A single exposed arginine gives this site its character: it stands on a helix among proline, alanine and leucine, and offers a binder a positive charge to answer. The target is a TlpA family protein disulfide reductase from Burkholderiales, and the sequence shown may be only one domain of it. Proteins of this family have a thioredoxin-like fold and use a pair of cysteines in disulfide chemistry.

Target sequence: MKRLTLLHSALALTLALSGAWVGAQGRPATAAPSTLNATTTEGNVFDTSRLKGKVVLIFYWSTQCAVCRSHLPELRANMAGWKGKPFELVTVNMDANPEEWRSYESIAAKTQSVRPIALWSGEKLNFKLPVTVVIDSAGKEAMRLEGRIAPDAWNMVADLLP

The arginine is Arg76. Around it lie Leu72, Pro73 and Ala77, with Arg69 and Glu74 on the same stretch. Further along the site come Glu100, Tyr104 and Ile107, then Lys110 to Ser113. The binder is a small protein of 84 residues, and its fourth helix makes most of the contacts.

Starting binder: RRRRRILRRFRRRLRRRLRRIRGSPEERKKVLEQLASKEGVEEMVEALKEEGKEEGDNDIDKLSPEEIEDVYADVLFEELQKLR

Folding the sequences together gives this model.
Amino acid sequence: MKRLTLLHSALALTLALSGAWVGAQGRPATAAPSTLNATTTEGNVFDTSRLKGKVVLIFYWSTQCAVCRSHLPELRANMAGWKGKPFELVTVNMDANPEEWRSYESIAAKTQSVRPIALWSGEKLNFKLPVTVVIDSAGKEAMRLEGRIAPDAWNMVADLLP
Amino acid sequence: RRRRRILRRFRRRLRRRLRRIRGSPEERKKVLEQLASKEGVEEMVEALKEEGKEEGDNDIDKLSPEEIEDVYADVLFEELQKLR
């Protein structure tokens, strides 16, 4: 009985902001939009209800991942091509320290006309980057890509859109 | 494929030009920070297009605005990180 003491006071639930510590379950494996727990560039917890009813592409990356950054142009070009459609691009940064991420997003905000929803996870990185998850308009995972994004992935995303 | 090769070449050319900025690390940081703007994107793209006329390399015209903006932000980020 005493073995389950408060010394492990970081009960999985005590990492509430990250949400990942509910049993160290290796997120983002559960990438439903309603369970995404991340912070905006303004420092607020992101309101996932804003994603309801949309096709959502969630891109997990880090500033130290050159392969990740090499995909950003393609991601933004496709987002712009779907302007007016019920689509959101969400980037989730997995840096342990958010300072480099903030620096990156500050530059991006000053130079880019159309921006994704840019978020910082705060969770410990325990998977290889990048990871791309596509959630359909019903909130269900339709696609999951680990590593480089194959060019034909965009046609599959387009098929989910009206 | 061809688009990704064009992106890599644009990135290399942009990086090379940004590294020509002279001055102390502090002076270079200030210039790079001022280049973090839409005006900076326009200026740099025009400069690279002029260089391309001399080198016969103007594949920049094949890139979308979004692709240009993303590569630009990424290279600026990398160069500013080196000055911190």

Structures and outcomes here are all computed: each verdict comes from a predicted score for the interface, not from a measured affinity. Whether any of these designs really binds is unknown. Each round changes the best design so far, and mutations are kept only when the prediction improves.

## Round 1: A36H

Problem: Ala36 sits in a binder loop, only lightly in touch with the target's Ile107, Lys110 and Thr111. What happens when A36H puts a larger, aromatic side chain there?

Solution: The mutation is predicted to impair binding severely, so Ala36 stays. His36 does lie against the target's Ile107, and the binder's Arg4 newly reaches Pro151, but these contacts don't rescue the design. Histidine is much bulkier than alanine, and this close spot probably has little room for it.

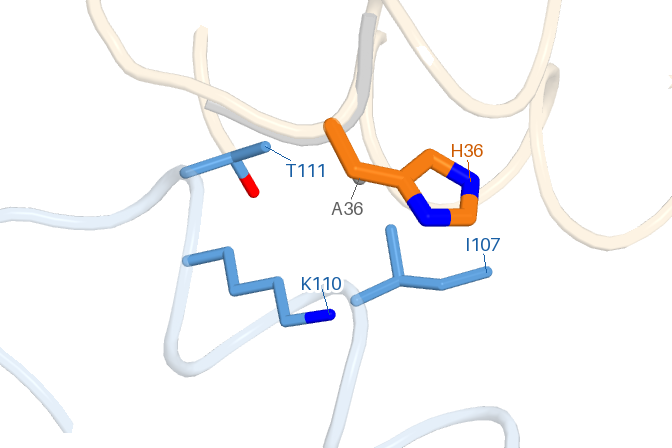
A36H in close-up, with the old side chain in gray, the new one in orange and the target's Ile107, Lys110 and Thr111 in blue. These views use one predicted model apiece and draw its polar contacts as dashes; the text counts only contacts that most of the models share.

## Round 2: D70Y

Problem: Asp70, on the binder's fourth helix, touches the target's Leu72, Pro73 and Arg76. It also forms a salt bridge with Arg76 and a hydrogen bond with Gln112. Can D70Y replace all this with a broad aromatic ring?

Solution: The tyrosine version comes out behind in the prediction, and Asp70 is retained. Tyr70 still covers Leu72, Pro73 and Arg76 and gains a hydrogen bond with the target's Tyr104. Nearby, though, the binder's Glu66 loses its contact with Arg76, Glu67 loses Pro73, and Arg4 loses its bond to the backbone of Ile149. The size of tyrosine may be what disturbs these neighbors.

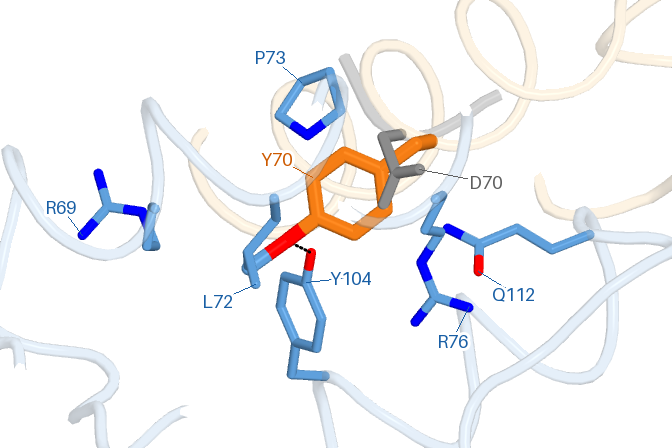
D70Y in close-up, with the target's Arg69, Leu72, Pro73, Arg76, Tyr104 and Gln112.

## Round 3: A36S/L76F

Problem: Two mutations arrive together. A36S adds a small hydroxyl in the loop near the target's Ile107, Lys110 and Thr111, while L76F enlarges a fourth-helix leucine that rests against Ile107. Does the pair help?

Solution: A36S/L76F is expected to be a much weaker binder, and neither mutation is kept. Ser36 has the same light contacts as alanine. Phe76 has less hold on Ile107 than leucine had, although the binder's Ala73 now meets the target's Ala108. The larger ring may fit poorly beside Ile107, but the contacts hardly account for so large a drop, and the round cannot say which mutation is responsible.

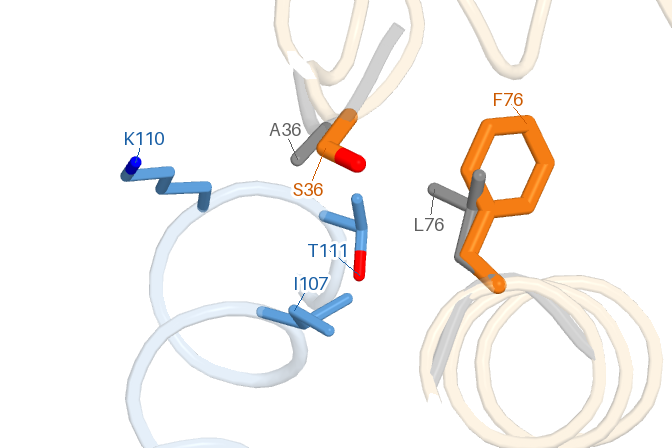
A36S/L76F in close-up, with the target's Ile107, Lys110 and Thr111.

## Round 4: K38Q/L80M

Problem: Lys38, on the third helix, pairs backbone to backbone with the target's Lys110 and lies against Thr111. Leu80, on the fourth helix, only grazes Ile107. How much changes with K38Q/L80M?

Solution: Very little: the pair is predicted to be neutral, and the best design so far is unchanged. Gln38 keeps the backbone pairing with Lys110 and adds a side-chain hydrogen bond to the backbone of Thr111, while Met80 stays at the edge of Ile107. The lysine's charge has no acidic partner here in the model, which may be why losing it costs so little.

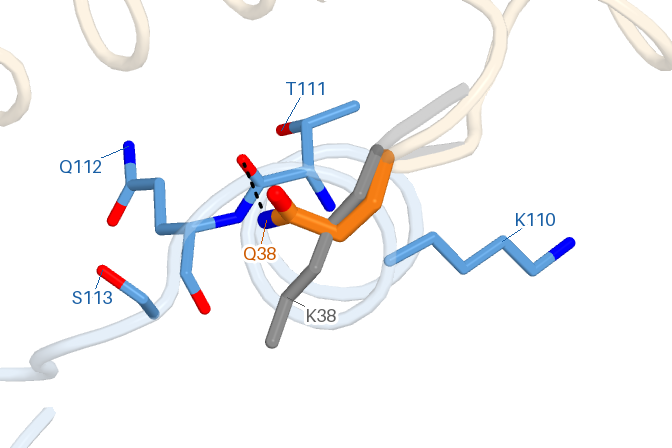
K38Q in close-up, with the target's Lys110, Thr111, Gln112 and Ser113.

## Round 5: E69K

Problem: Glu69, on the fourth helix, forms a salt bridge with the target's Arg76, rests on Gln112 and hydrogen-bonds to the backbone of Ser113. What if E69K reverses its charge?

Solution: Binding is predicted to suffer badly, and Glu69 remains. Lys69 still touches Gln112 and hydrogen-bonds with Ser113, but the salt bridge is gone. The likely reason is charge: a positive side chain cannot pair with the positive Arg76.

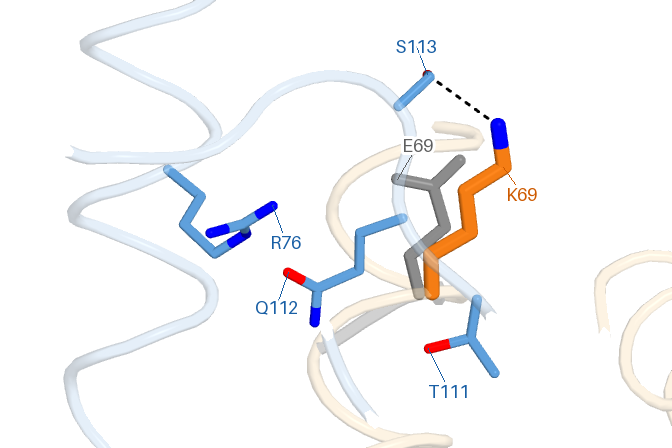
E69K in close-up, with the target's Arg76, Thr111, Gln112 and Ser113.

## Round 6: E69V/F77D/E78R

Problem: Three fourth-helix residues change at once. Glu69 pairs with the target's Arg76, Phe77 fills a patch formed by Thr63, Glu100, Ser103, Tyr104 and Ile107, and Glu78 pairs with Arg69. Can E69V/F77D/E78R keep the helix in place?

Solution: The triple change is predicted to be strongly deleterious, and none of it is carried forward. The model no longer settles on a dependable placement, so the new contacts cannot be read. Each mutation removes a charge match or a large nonpolar surface, which probably weakens the interface, but their shares cannot be separated.

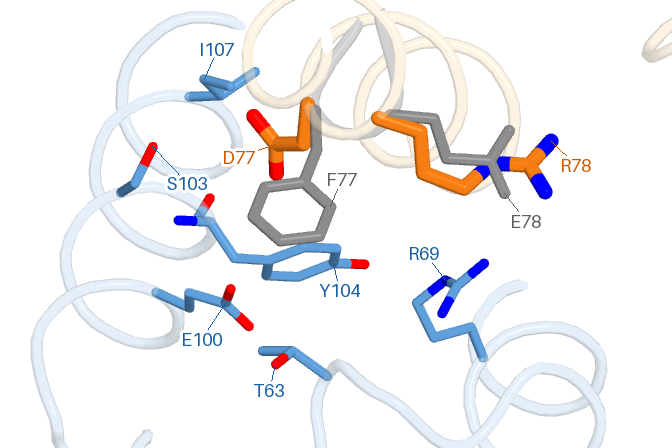
F77D/E78R in close-up, laid onto the earlier design's pose, with the target's Thr63, Arg69, Glu100, Ser103, Tyr104 and Ile107.

## Round 7: E66R/E67A/D70I

Problem: Glu66 lies along the target's Arg76, Ala77 and Ala80, and Glu67 along Pro73 and Ala77. Asp70 touches Leu72 and Pro73 and pairs with Arg76. What does E66R/E67A/D70I do to this acidic face of the fourth helix?

Solution: It comes out far behind in the prediction, and the three original residues stay. Again the binder has no trustworthy placement, so its contacts are unknown. Replacing three acidic residues near Arg76, one of them with another arginine, probably makes the charges less favorable. Which mutation matters most is left open.

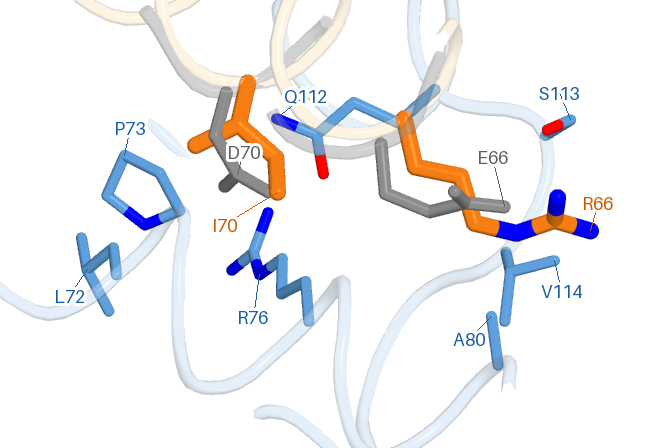
E66R/D70I in close-up, with the target's Leu72, Pro73, Arg76, Ala80, Gln112, Ser113 and Val114.

## Round 8: E69L

Problem: Glu69 again has its salt bridge with the target's Arg76, its contact with Gln112 and its bond to the backbone of Ser113. Can a nonpolar side chain do the job, as E69L proposes?

Solution: The leucine design is expected to be a far weaker binder, so the glutamate stays. Leu69 touches the target's Thr111 and Gln112, and its own backbone hydrogen-bonds with Gln112, while the binder's Lys38 loses its contact with Thr111. Leucine has no charge to offer Arg76, which is the probable cost.

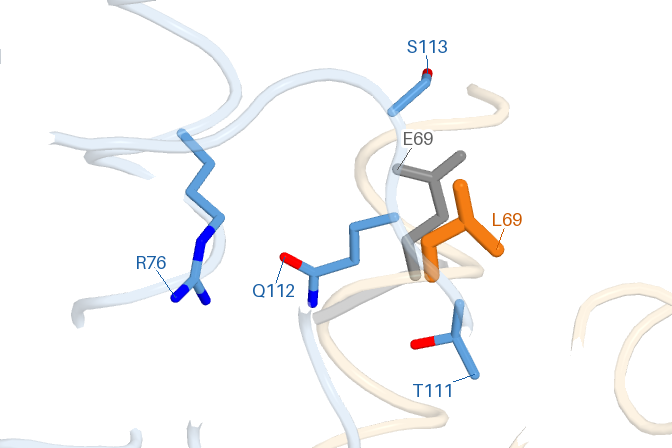
E69L in close-up, with the target's Arg76, Thr111, Gln112 and Ser113.

## Round 9: S37T/P65K/Q81K

Problem: Ser37, in a loop, skims the target's Lys110 and Thr111. Pro65, on the fourth helix, has no steady contact, and Gln81, near that helix's end, hydrogen-bonds with Glu100. What does S37T/P65K/Q81K bring?

Solution: This combination is predicted to improve binding, and all three mutations join the best design so far. Thr37 makes the same light contacts as serine, Lys65 gains a hydrogen bond with Ser113, and Lys81 lies against Glu100 in a salt bridge. The new pairing of opposite charges at Glu100 is a plausible contributor, though the three mutations share the credit.

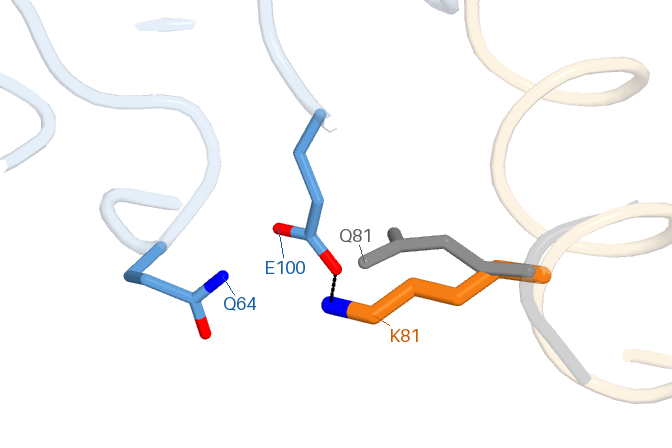
Q81K in close-up, with the target's Gln64 and Glu100.

## Round 10: Q34K

Problem: Gln34, on the second helix, has no lasting contact with the target. Does adding a positive charge there, through Q34K, matter?

Solution: Q34K is predicted to be neutral, and Gln34 stays. Lys34 finds no steady contact either, so its charge is probably too far from the target to have much effect.

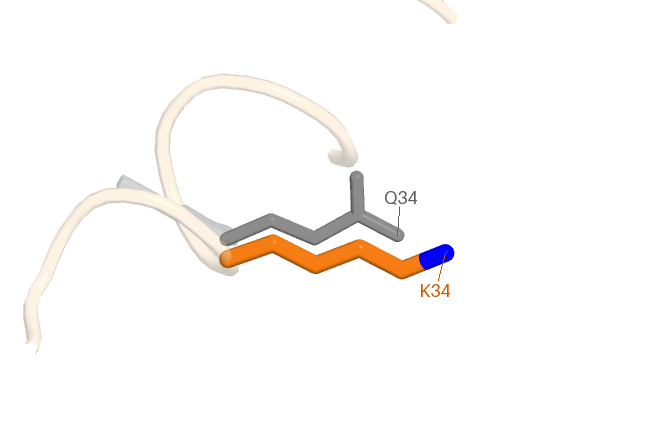
Q34K in close-up; no target residue is close enough to be drawn.

## Round 11: R1Q/E78Q

Problem: Arg1, in the loop at the binder's start, has no steady contact. Glu78, on the fourth helix, lies against the target's Arg69 in a salt bridge. What follows when R1Q/E78Q makes both side chains neutral?

Solution: The double mutant comes out ahead in the prediction and becomes the best design so far. Gln1 comes loosely near Pro151, and Gln78 keeps only slight contact with Thr63 and Arg69, without the salt bridge. Elsewhere, the binder's Arg4 now rests on Glu74, and Glu67 on Ala77. The contacts don't clearly explain the gain, and the two mutations cannot be told apart.

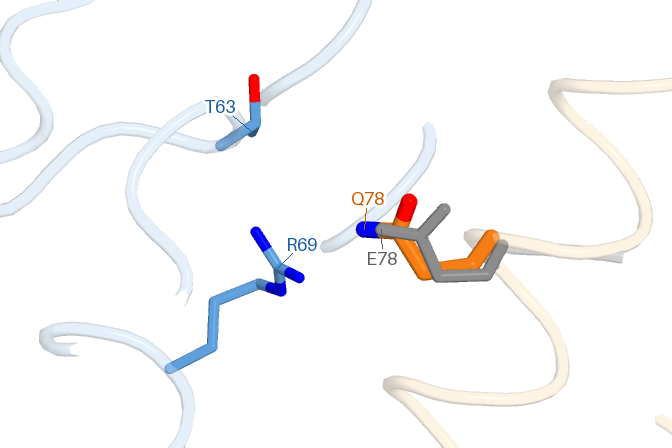
E78Q in close-up, with the target's Thr63 and Arg69.

## Round 12: V31I

Problem: Val31, on the second helix, does not reach the target. Does the slightly larger side chain of V31I change anything?

Solution: The prediction shows no real difference, and Val31 is kept. Ile31 makes no steady contact, although the binder's Arg4 now touches Pro151. A small change in size away from the interface probably has little influence on it.

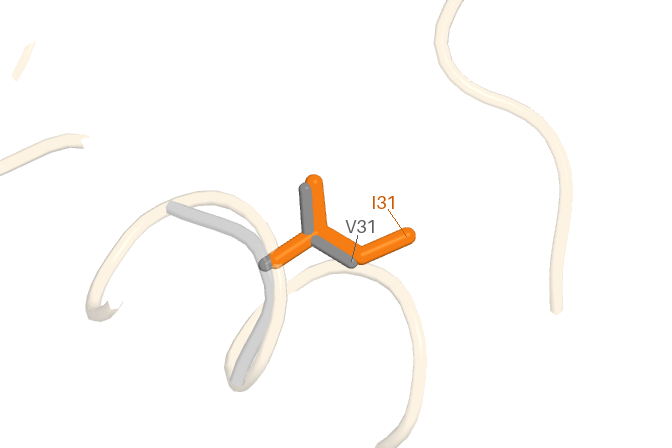
V31I in close-up; no target residue is close enough to be drawn.

## Round 13: D70S

Problem: Asp70 now touches the target's Leu72, Pro73 and Arg76, with a salt bridge to Arg76. Is anything lost when D70S swaps it for a small, uncharged residue?

Solution: Contacts are lost, yet D70S is predicted to be beneficial and is carried forward. Ser70 rests on Pro73 alone. The binder's Glu69 still pairs with Arg76, so a second acid may be dispensable here. That would explain why the loss is tolerated, but not why the prediction improves.

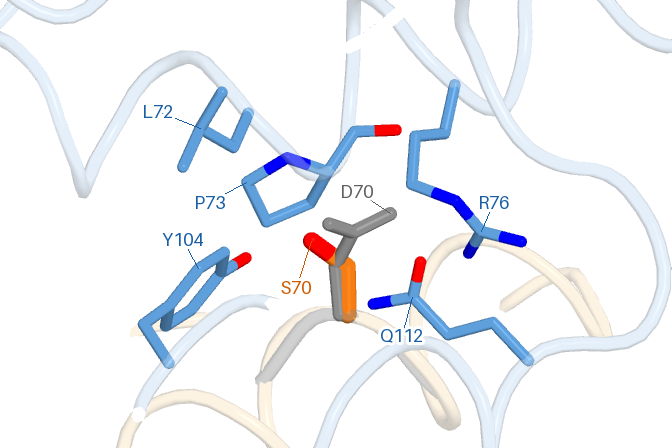
D70S in close-up, with the target's Leu72, Pro73, Arg76, Tyr104 and Gln112.

## Round 14: R4N/E67Y

Problem: Arg4, on the first helix, touches the target's Glu74 and Pro151, pairs with Glu74 and hydrogen-bonds to the backbone of Ile149. Glu67, on the fourth helix, lies on Pro73 and Ala77. How does R4N/E67Y balance out?

Solution: It comes out level, and both original residues remain. Asn4 has no steady contact, while Tyr67 covers Pro73, Glu74 and Ala77. The binder's Glu66 also gains Ala77, and Ser70 a hydrogen bond with Arg76, but Leu7 and Val71 lose Pro73, and Asp74 no longer rests on Arg69. Tyrosine's larger surface may offset the loss of Arg4, though the pair hides each separate effect.

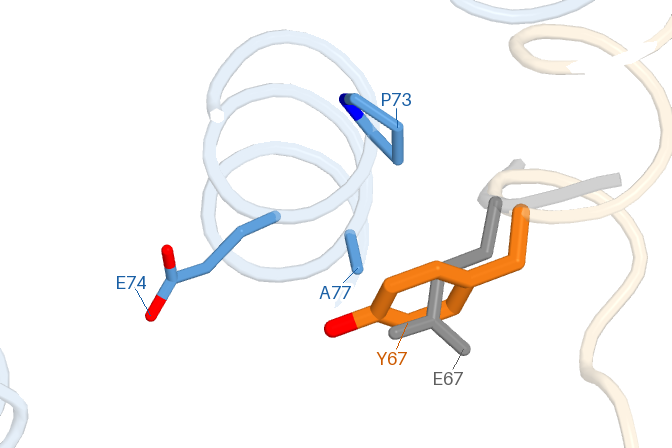
E67Y in close-up, with the target's Pro73, Glu74 and Ala77.

## Round 15: K38P

Problem: Lys38 still pairs backbone to backbone with the target's Lys110 and lies against Thr111. Does the interface depend on it, or can K38P stand in?

Solution: K38P is predicted to leave binding about the same, and Lys38 stays. Pro38 only brushes Lys110, while the binder's Ser70 gains a hydrogen bond with Arg76. As the lysine has no acidic partner in the model, its charge is probably not essential.

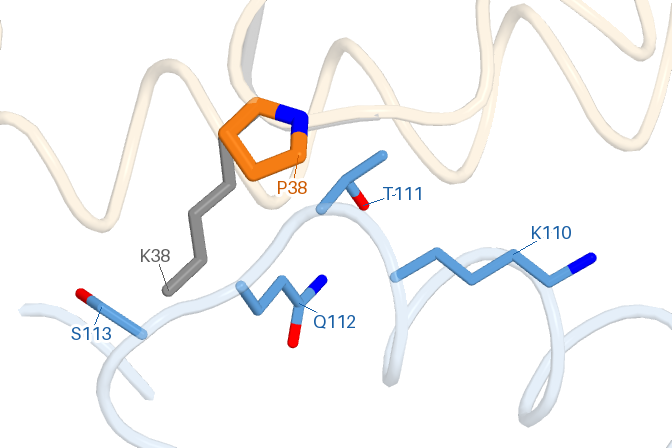
K38P in close-up, with the target's Lys110, Thr111, Gln112 and Ser113.

## Round 16: K65A/S70T

Problem: Lys65 hydrogen-bonds with the target's Ser113, and Ser70 rests on Pro73. What is the net effect of K65A/S70T, which trims one side chain and slightly enlarges the other?

Solution: The net effect is predicted to be neutral, so neither mutation is kept. Ala65 has no steady contact. Thr70 touches Leu72, Pro73 and Arg76 and hydrogen-bonds with Arg76. Around Ser113, the binder's Lys38 gains a hydrogen bond while Glu69 loses its own. The extra reach of threonine may make up for what is lost.

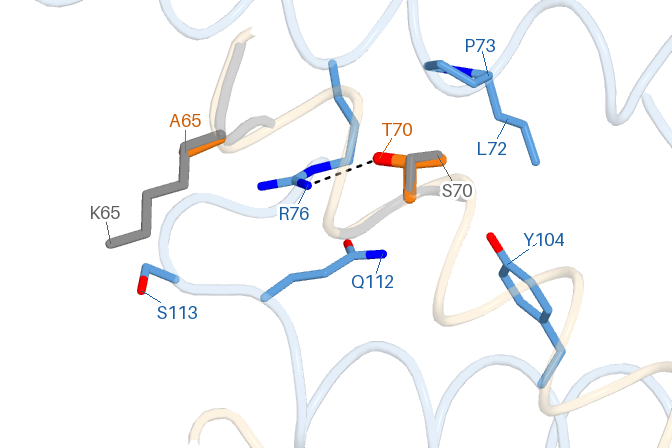
K65A/S70T in close-up, with the target's Leu72, Pro73, Arg76, Tyr104, Gln112 and Ser113.

## Round 17: A36G/S70N/L76A

Problem: Ala36 lightly touches the target's Lys110 and Thr111, Ser70 rests on Pro73, and Leu76 sits at the edge of Ile107. Can A36G/S70N/L76A change all three without harm?

Solution: The triple mutant is predicted to impair binding severely, and it is set aside. Its placement on the target is not reliable, so no contacts can be described. Cutting leucine down to alanine removes nonpolar surface near Ile107, which may contribute, but the round cannot assign the blame.

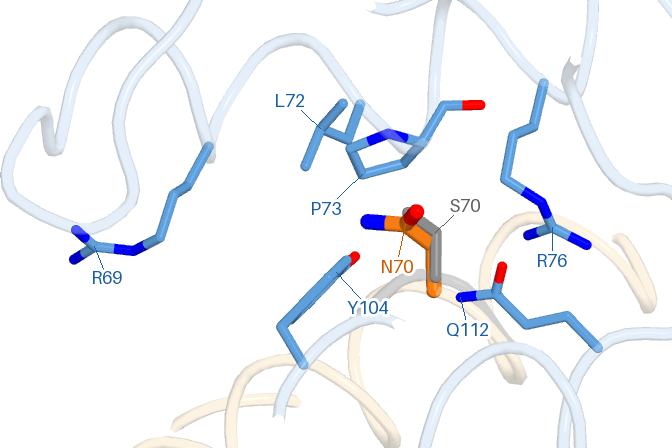
S70N in close-up, with the target's Arg69, Leu72, Pro73, Arg76, Tyr104 and Gln112.

## Round 18: K65P/F77M

Problem: Lys65 hydrogen-bonds with the target's Ser113, and Phe77 fills the patch of Thr63, Glu100, Ser103, Tyr104 and Ile107. Does K65P/F77M preserve enough of this?

Solution: The pair is expected to be a weaker binder, and both mutations are dropped. Pro65 makes no steady contact. Met77 keeps Glu100, Ser103, Tyr104 and Ile107 but loses Thr63. Methionine is nonpolar but lacks the aromatic ring, which may matter in this patch, though the change at position 65 could also play a part.

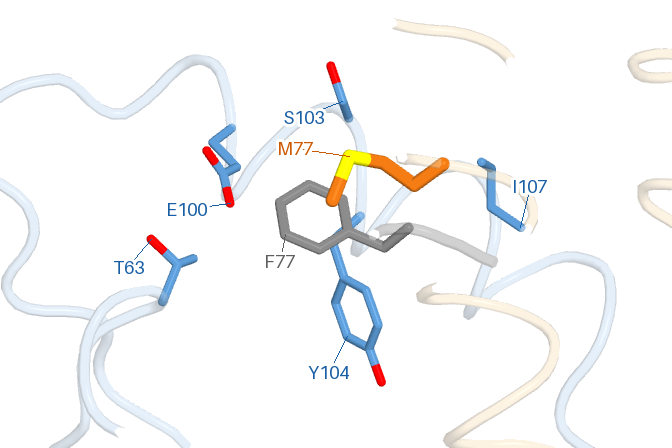
F77M in close-up, with the target's Thr63, Glu100, Ser103, Tyr104 and Ile107.

## The final design

The best design overall is the one reached in round 13. It carries R1Q, S37T, P65K, D70S, E78Q and Q81K, and is predicted to bind far better than the starting design.

Final binder: QRRRRILRRFRRRLRRRLRRIRGSPEERKKVLEQLATKEGVEEMVEALKEEGKEEGDNDIDKLSKEEIESVYADVLFQELKKLR

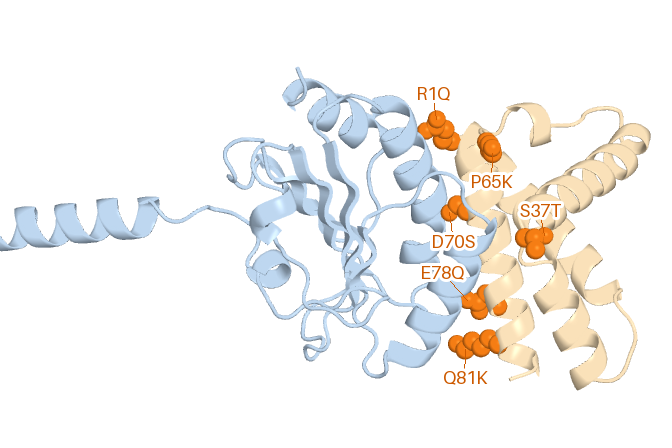
The whole final complex, with the target in pale blue, the binder in pale orange and the side chains that differ from the start as orange spheres.

## What this target wants from a binder

The clearest lesson concerns Arg76. The predictions favor a glutamate at binder position 69, where lysine and leucine, each tested alone, both cause large losses. At neighboring position 70 they favor a small polar residue: serine improves on aspartate, and threonine holds level alongside K65A, while tyrosine does worse. Asparagine and isoleucine appear there only in groups that fail, so they remain unresolved.

The patch around Tyr104 and Ile107 seems to want a large aromatic side chain, supplied by Phe77. Aspartate and methionine both come out behind there, but always with other mutations. Leu76 is also best left alone, with the same caution. Position 36 favors alanine: histidine alone is strongly unfavorable, and serine and glycine appear only in losing combinations.

Near Glu100, a lysine at position 81 is a sensible charge match, though its benefit is shared with S37T and P65K. Lys65 can bond with Ser113, yet losing it alongside S70T costs nothing in the prediction. Glutamine at position 78 is favored only as part of a pair with R1Q.

Other positions are more forgiving. Lys38 tolerates proline, and also glutamine when paired with L80M, while single changes at positions 31 and 34, away from the target, hardly matter. Arg4 and Glu67 make good contacts, but their only joint replacement comes out level, so their separate worth is unknown. Overall, the predictions favor keeping Glu69 opposite Arg76, a small polar neighbor at position 70 and an aromatic ring at position 77, and avoiding bulk at position 36.